Engineer: The target is the Antitoxin SocA-like Panacea domain-containing protein, from Archaea.
Target sequence: MYEKDIVAYLLRECGGLHPFHISRIVALLDMKYLEEKGKKLTEVDYQKTPYGFYSNKIPEILNELPVEKVEEEGYKYLKLKDDANLKIELPKEIEEKINELLDEICELSDEELNKRIIQSKYYQML
Starting nanobody, our first parent sequence: QVQLVESGGGLVQVGGSLRLSCVVSGSVFDLIIMGWYRQAPGKRREMVADIIGGVLTFYAGSVKGRFTISRDNAKKTSYLQMNNVKPEDTGVYYCRLEFLDDYWGQGTQVTVSS
Structures and binding outcomes here all come from a structure prediction model, none from an assay; numbering runs sequentially along each chain. The first variant carries two substitutions, p.Asp30Glu in CDR1 and p.Gly53Glu in CDR2. How does it do?

Analyst: It scores below the parent sequence, which stays in place. In the parent, the binder's Asp30 packs against target Thr49, and Gly53 lies lightly against target Tyr54, Asn56 and Pro59. The model settles on no reliable pose for the variant, so its new contacts cannot be read. One possible reason is that glutamate is too bulky where glycine sits so close to the target, but the two substitutions are not separated.

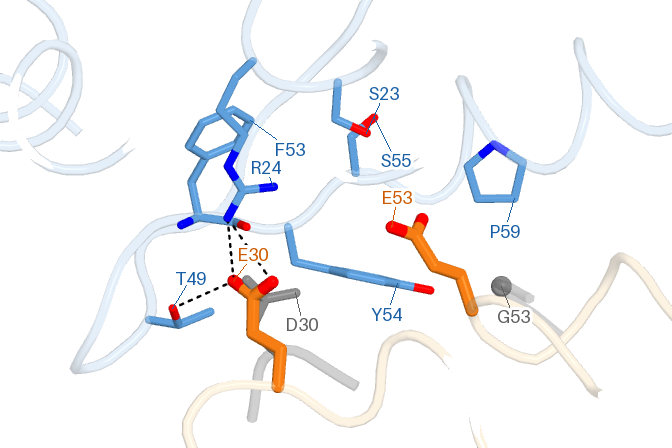
Close-up of p.Asp30Glu and p.Gly53Glu, with old side chains in gray, new ones in orange and target residues, including Thr49, Tyr54 and Pro59, in blue. Each close-up shows one of several predicted models, with close polar atoms joined by dashes; the description keeps to bonds found in a majority of the models.

Engineer: Next is a set of four: p.Phe29Met and p.Ile33Val in CDR1, with p.Asp50Ala and p.Gly53Glu in CDR2. What does the score say?

Analyst: This variant is inferior by the score, and the parent sequence is unchanged. Before the substitutions, Phe29 packs on target Gln47, Ile33 on target Pro19, and Asp50 forms salt bridges, pairings of opposite charges, with target Lys69 and Lys76. Alanine has no charge to offer those lysines, which may contribute to the loss. The pose is again unreliable, and nothing shows which of the four matters most.

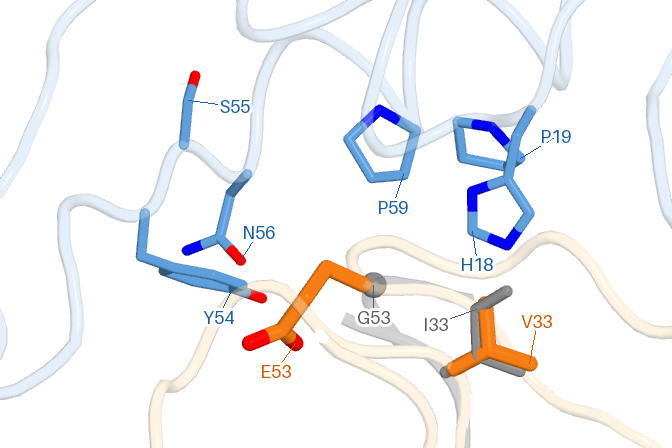
Close-up of p.Gly53Glu and p.Ile33Val, laid onto the earlier design's pose, with target His18, Pro19, Tyr54 and Pro59.

Engineer: What about p.Leu56Phe in CDR2 together with p.Leu100Thr in CDR3?

Analyst: The modelled interface deteriorates badly, so the parent sequence stays. Leu56 normally packs on Leu62 and Asn63, in a helix of the target, while Leu100 only grazes target Phe20, Tyr51 and Asp110. Phenylalanine is larger than leucine and may not fit the space at position 56. That is only a suspicion, because the pose is not dependable and position 100 changes too.

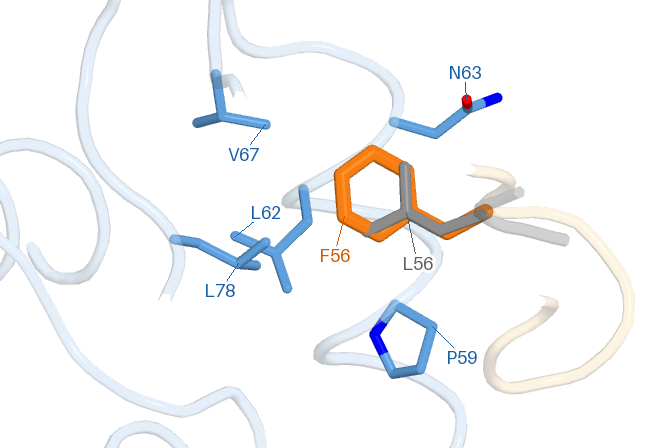
Close-up of p.Leu56Phe near target Pro59, Leu62, Asn63, Val67 and Leu78.

Engineer: Now p.Ser27Tyr in CDR1 and p.Gly53Ser in CDR2. Does the pair help?

Analyst: No, it is predicted to be strongly damaging, and the parent sequence holds. Ser27 has slight contact with target Pro50 and Tyr51, and Gly53 has its light contact with Tyr54, Asn56 and Pro59. Both replacements are larger, so crowding is a plausible cause. The model gives no trustworthy pose to test that, and contacts this slight do not explain so large a drop.

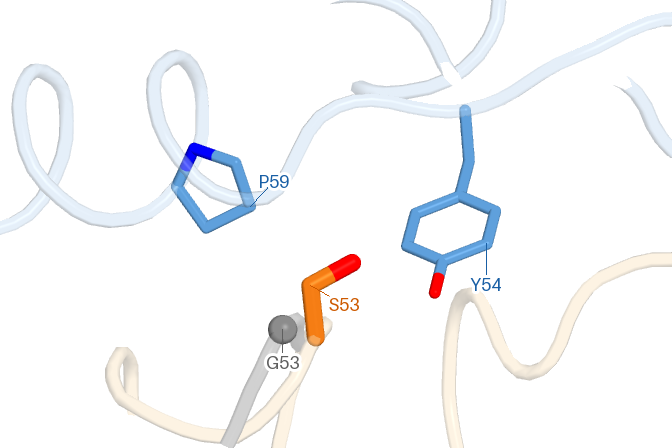
Close-up of p.Gly53Ser beside target Tyr54 and Pro59.

Engineer: The next variant has one substitution, p.Phe58Gln, in CDR2. What happens?

Analyst: It scores far below the parent sequence, which is kept. Phe58 packs across target Glu68, Lys69 and Leu78, on the strand face of the site. Glutamine is polar and has no aromatic ring, so it probably gives up much of that nonpolar packing. Its own contacts cannot be read with confidence, but here the loss belongs to a single position.

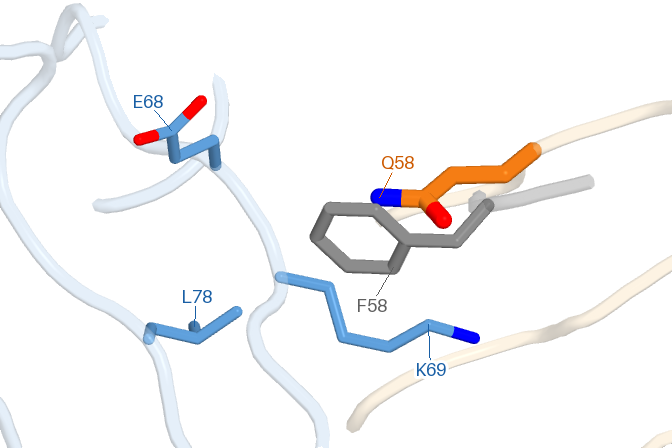
Close-up of p.Phe58Gln with target Glu68, Lys69 and Leu78.

Engineer: Try p.Asp102Glu in CDR3, again alone. Is the extra length useful?

Analyst: It is predicted to be harmless, scoring about level with the parent sequence, which is not replaced. Asp102 has no steady partner on the target, whereas Glu102 forms a salt bridge with target Lys76. In the same model, however, Asp50 and Glu98 lose their salt bridges with that lysine, and Ile33 loses its packing on Pro19. The new charge pair may simply stand in for the older ones.

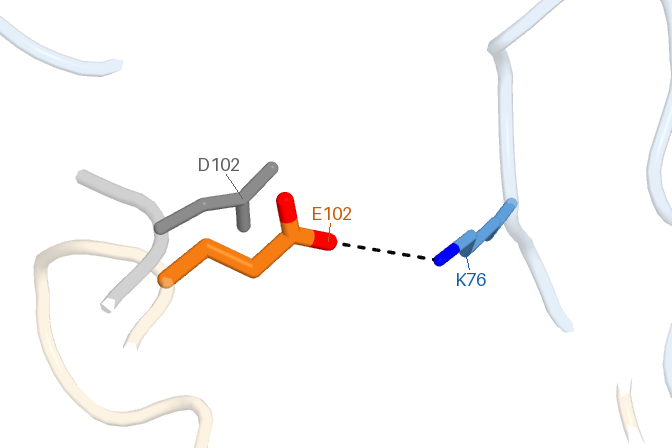
Close-up of p.Asp102Glu and target Lys76.

Engineer: And p.Leu100Gly, a single substitution in CDR3?

Analyst: This one is superior by the score and becomes the new parent sequence. Leu100 makes only light contact with Phe20, Tyr51 and Asp110, and Gly100 still brushes the first two. Around it, Ile32 gains packing on target Tyr54 and Arg96 packs on Lys76, while Ile33 loses Pro19 and Asp50 loses its salt bridge with Lys76. Perhaps the smaller residue lets the neighboring loops settle better, though the mixed contacts do not prove it.

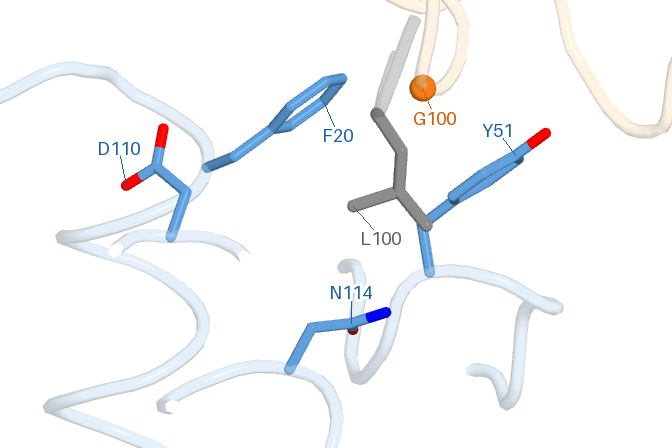
Close-up of p.Leu100Gly near target Phe20, Tyr51, Asp110 and Asn114.

Engineer: Building on that parent, how do p.Asp30Arg and p.Ile32Phe, both in CDR1, fare?

Analyst: Together they are predicted to be severely damaging, so the Gly100 parent remains. Asp30 sits lightly beside target Gln47, Tyr54 and Asn56, and Ile32 packs on Phe20 and Tyr54. Arginine reverses the charge at position 30 and is much longer, which may disturb this edge. With no dependable pose, the pair cannot be split into a guilty and an innocent half.

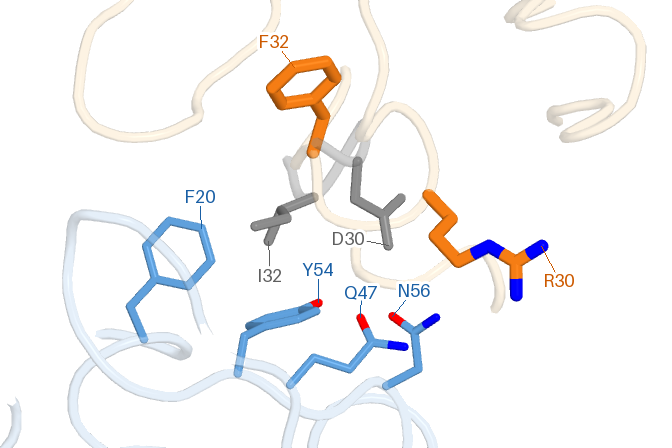
Close-up of p.Ile32Phe and p.Asp30Arg with target Phe20, Gln47, Tyr54 and Asn56.

Engineer: Then p.Tyr103Asp, by itself at the end of CDR3?

Analyst: It scores far below the parent sequence, which stays. Tyr103 touches target Tyr51 only lightly. Aspartate replaces a large aromatic side chain with a small charged one, a poor match for a tyrosine neighbor. Even so, that faint contact does not account for the size of the loss, and the variant's pose is too uncertain to say more.

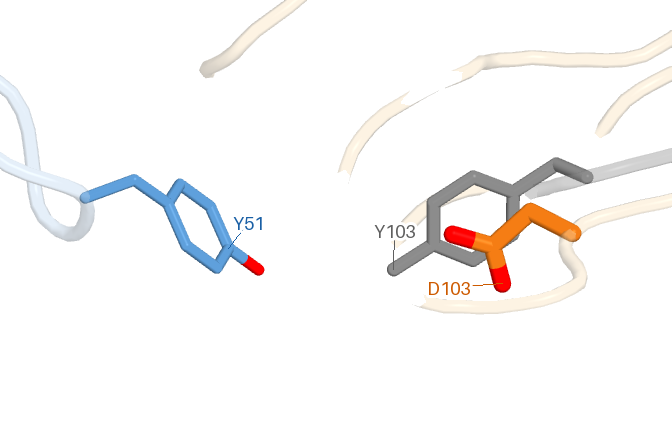
Close-up of p.Tyr103Asp and target Tyr51.

Engineer: Next come four at once: p.Asp50Trp in CDR2, with p.Arg96Leu, p.Phe99Leu and p.Asp101Pro in CDR3. What is the verdict?

Analyst: The modelled interface improves, and all four substitutions enter the parent sequence. Trp50 gives up Asp50's salt bridge with target Lys69 but packs on Pro19 and Lys69. Arg96, a positive charge close to positive Lys76, becomes a leucine that only skims it. Leu99 keeps the packing on Tyr51, and Pro101 adds more there.

Elsewhere, Ile33 packs on Pro19, Tyr37 in the framework packs on Glu71, and Tyr103 hydrogen-bonds to Tyr51, while Val55 loses Glu60. Broader nonpolar contact and relief from like charges may both help, but the gain belongs to the set.

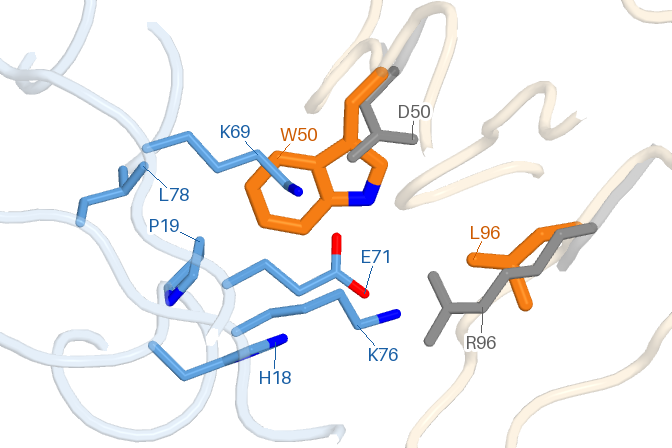
Close-up of p.Asp50Trp and p.Arg96Leu with target His18, Pro19, Lys69, Glu71, Lys76 and Leu78.

Engineer: On this new parent, what do p.Phe58Met and p.Gly100Leu do?

Analyst: They are predicted to be highly damaging as a pair, and the parent sequence is unchanged. Phe58 now packs on Val67 as well as Glu68, Lys69 and Leu78; Gly100 lies lightly against Phe20. Methionine is nonpolar but lacks the aromatic ring, which may matter here. The other substitution restores the leucine replaced earlier, so blame cannot be assigned, and the pose is unreliable.

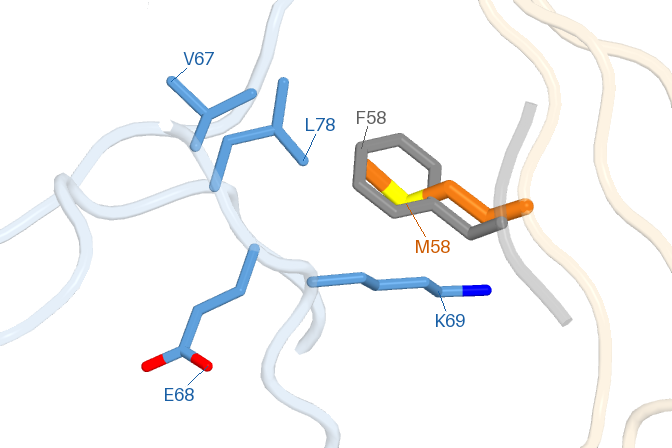
Close-up of p.Phe58Met with target Val67, Glu68, Lys69 and Leu78.

Engineer: Consider p.Leu56Met in CDR2 with p.Pro101Leu in CDR3.

Analyst: That variant is inferior by the score, so the parent sequence holds. Met56 keeps Leu56's packing on Leu62 and Asn63 and even adds Val67. Leu101, by contrast, has only slight contact with Tyr51, where Pro101 packs properly. The weakened contact at 101 is the visible cost, though the pair does not isolate it.

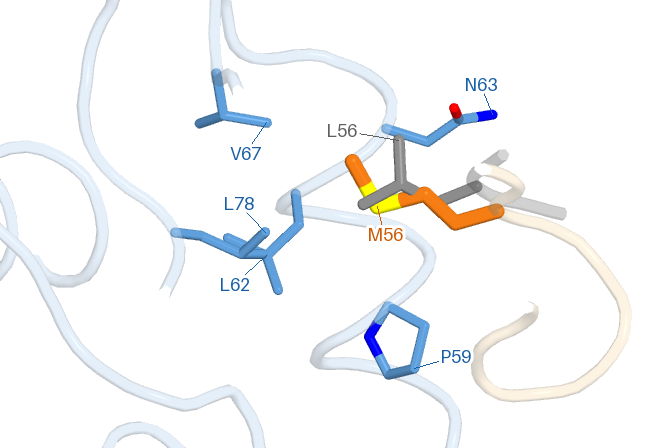
Close-up of p.Leu56Met near target Pro59, Leu62, Asn63, Val67 and Leu78.

Engineer: Does p.Leu99Phe in CDR3, which brings back the starting residue, change anything?

Analyst: Hardly: it is predicted to be tolerated, about equal to the parent sequence, which keeps Leu99. Phe99 packs on target Pro50 and Tyr51, where Leu99 packs on Tyr51 alone, but Phe29 loses its own packing on Pro50. One nonpolar contact seems to replace another.

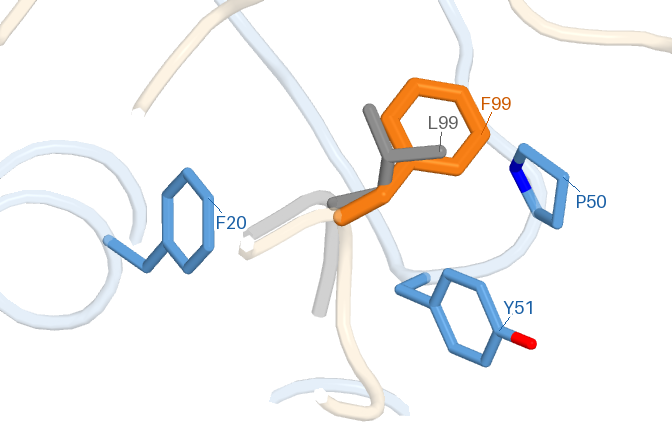
Close-up of p.Leu99Phe with target Phe20, Pro50 and Tyr51.

Engineer: Now p.Thr57Ile in CDR2 plus p.Asp102Glu, the CDR3 substitution seen earlier on the first parent.

Analyst: The pair is predicted to be advantageous and becomes the parent sequence. Position 57 has no steady target contact before or after. Asp102 already forms a salt bridge with Lys76 in this background, and Glu102 keeps it. The listed contacts therefore do not explain the gain, and neither substitution can claim it.

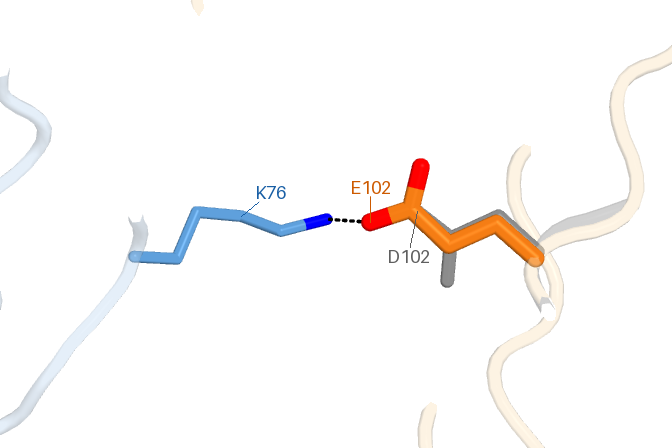
Close-up of p.Asp102Glu and target Lys76.

Engineer: What about p.Asp30Glu in CDR1 with three in CDR3: p.Pro101Phe, p.Glu102Gln and p.Tyr103Phe?

Analyst: This variant scores below the parent sequence, which stays. Glu30 actually gains hydrogen bonds to target Tyr54 and Asn56, and Phe101 still packs on Tyr51. But Gln102 is neutral and loses the salt bridge with Lys76, while Phe103 packs on Tyr51 without Tyr103's hydrogen bond. Tyr37 also loses Glu71, and Phe58 loses Val67. The lost polar pairings may outweigh the gains, though the four are not separated.

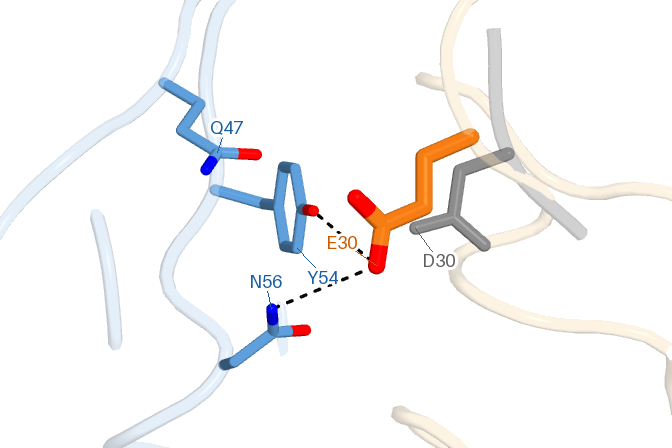
Close-up of p.Asp30Glu with target Gln47, Tyr54 and Asn56.

Engineer: And p.Phe29Glu with p.Ile32Phe, both in CDR1?

Analyst: The modelled interface improves, and both substitutions are carried forward. Phe29's packing on Thr49 disappears, since Glu29 has no steady contact. Phe32 keeps Phe20 and Tyr54 and reaches Ser55, Asn56 and Pro59 as well. Asp30 now hydrogen-bonds to and packs on Tyr54, and Val55 regains Glu60, while Pro101 and Tyr103 lose their contacts with Tyr51. The larger aromatic surface at 32 is a likely contributor, not a proven one.

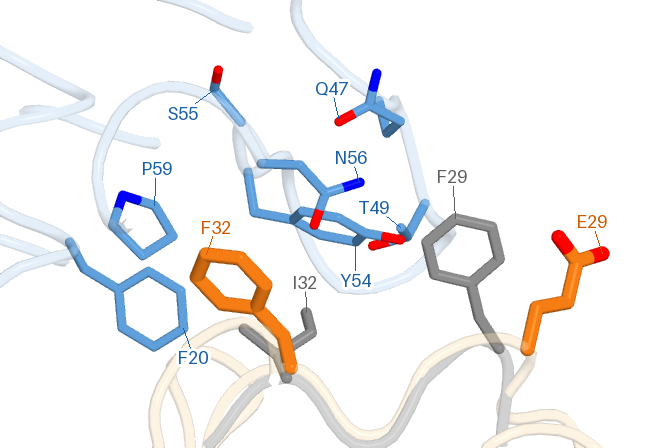
Close-up of p.Ile32Phe and p.Phe29Glu with target Phe20, Gln47, Thr49, Tyr54, Ser55, Asn56 and Pro59.

Engineer: Which sequence stands at the end?

Analyst: The one just formed is the best overall, predicted to be far superior to the start, with a confidently modelled interface.
Final nanobody: QVQLVESGGGLVQVGGSLRLSCVVSGSVEDLFIMGWYRQAPGKRREMVAWIIGGVLIFYAGSVKGRFTISRDNAKKTSYLQMNNVKPEDTGVYYCLLELGPEYWGQGTQVTVSS

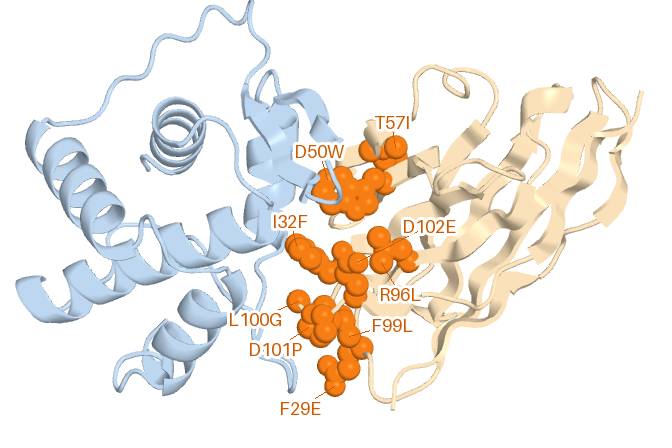
The whole final complex, with the target pale blue, the binder pale orange and the side chains that differ from the start shown as orange spheres.

Engineer: So what does this target want from a binder?

Analyst: The predictions favor a nonpolar core ringed by well-placed negative charge. Phe58 is the clearest anchor, on Val67, Glu68, Lys69 and Leu78: glutamine alone is very costly, and methionine fails in a pair. Leu56 suits Leu62 and Asn63, though its phenylalanine and methionine replacements are tested only alongside other changes. Trp50, packing on His18, Pro19, Lys69 and Lys76, and Phe32, spread from Phe20 to Pro59, both arrive in winning sets. Phe32 also appears in a losing one with Arg30, so its value depends on context or company.

Around Lys76, acidic side chains fit: Glu98 and Glu102 both form salt bridges with it in the final model. A positive charge nearby looks unwise, though Arg96 is removed only as part of a set. Asp30 is best left alone on present evidence, as every variant that changes it loses, always with other substitutions.

In CDR3, glycine at 100 beats leucine in a direct comparison, and Tyr103 should not become aspartate. Position 99 accepts leucine or phenylalanine equally. Keeping Gly53 is also prudent, since glutamate and serine there appear only in losing sets.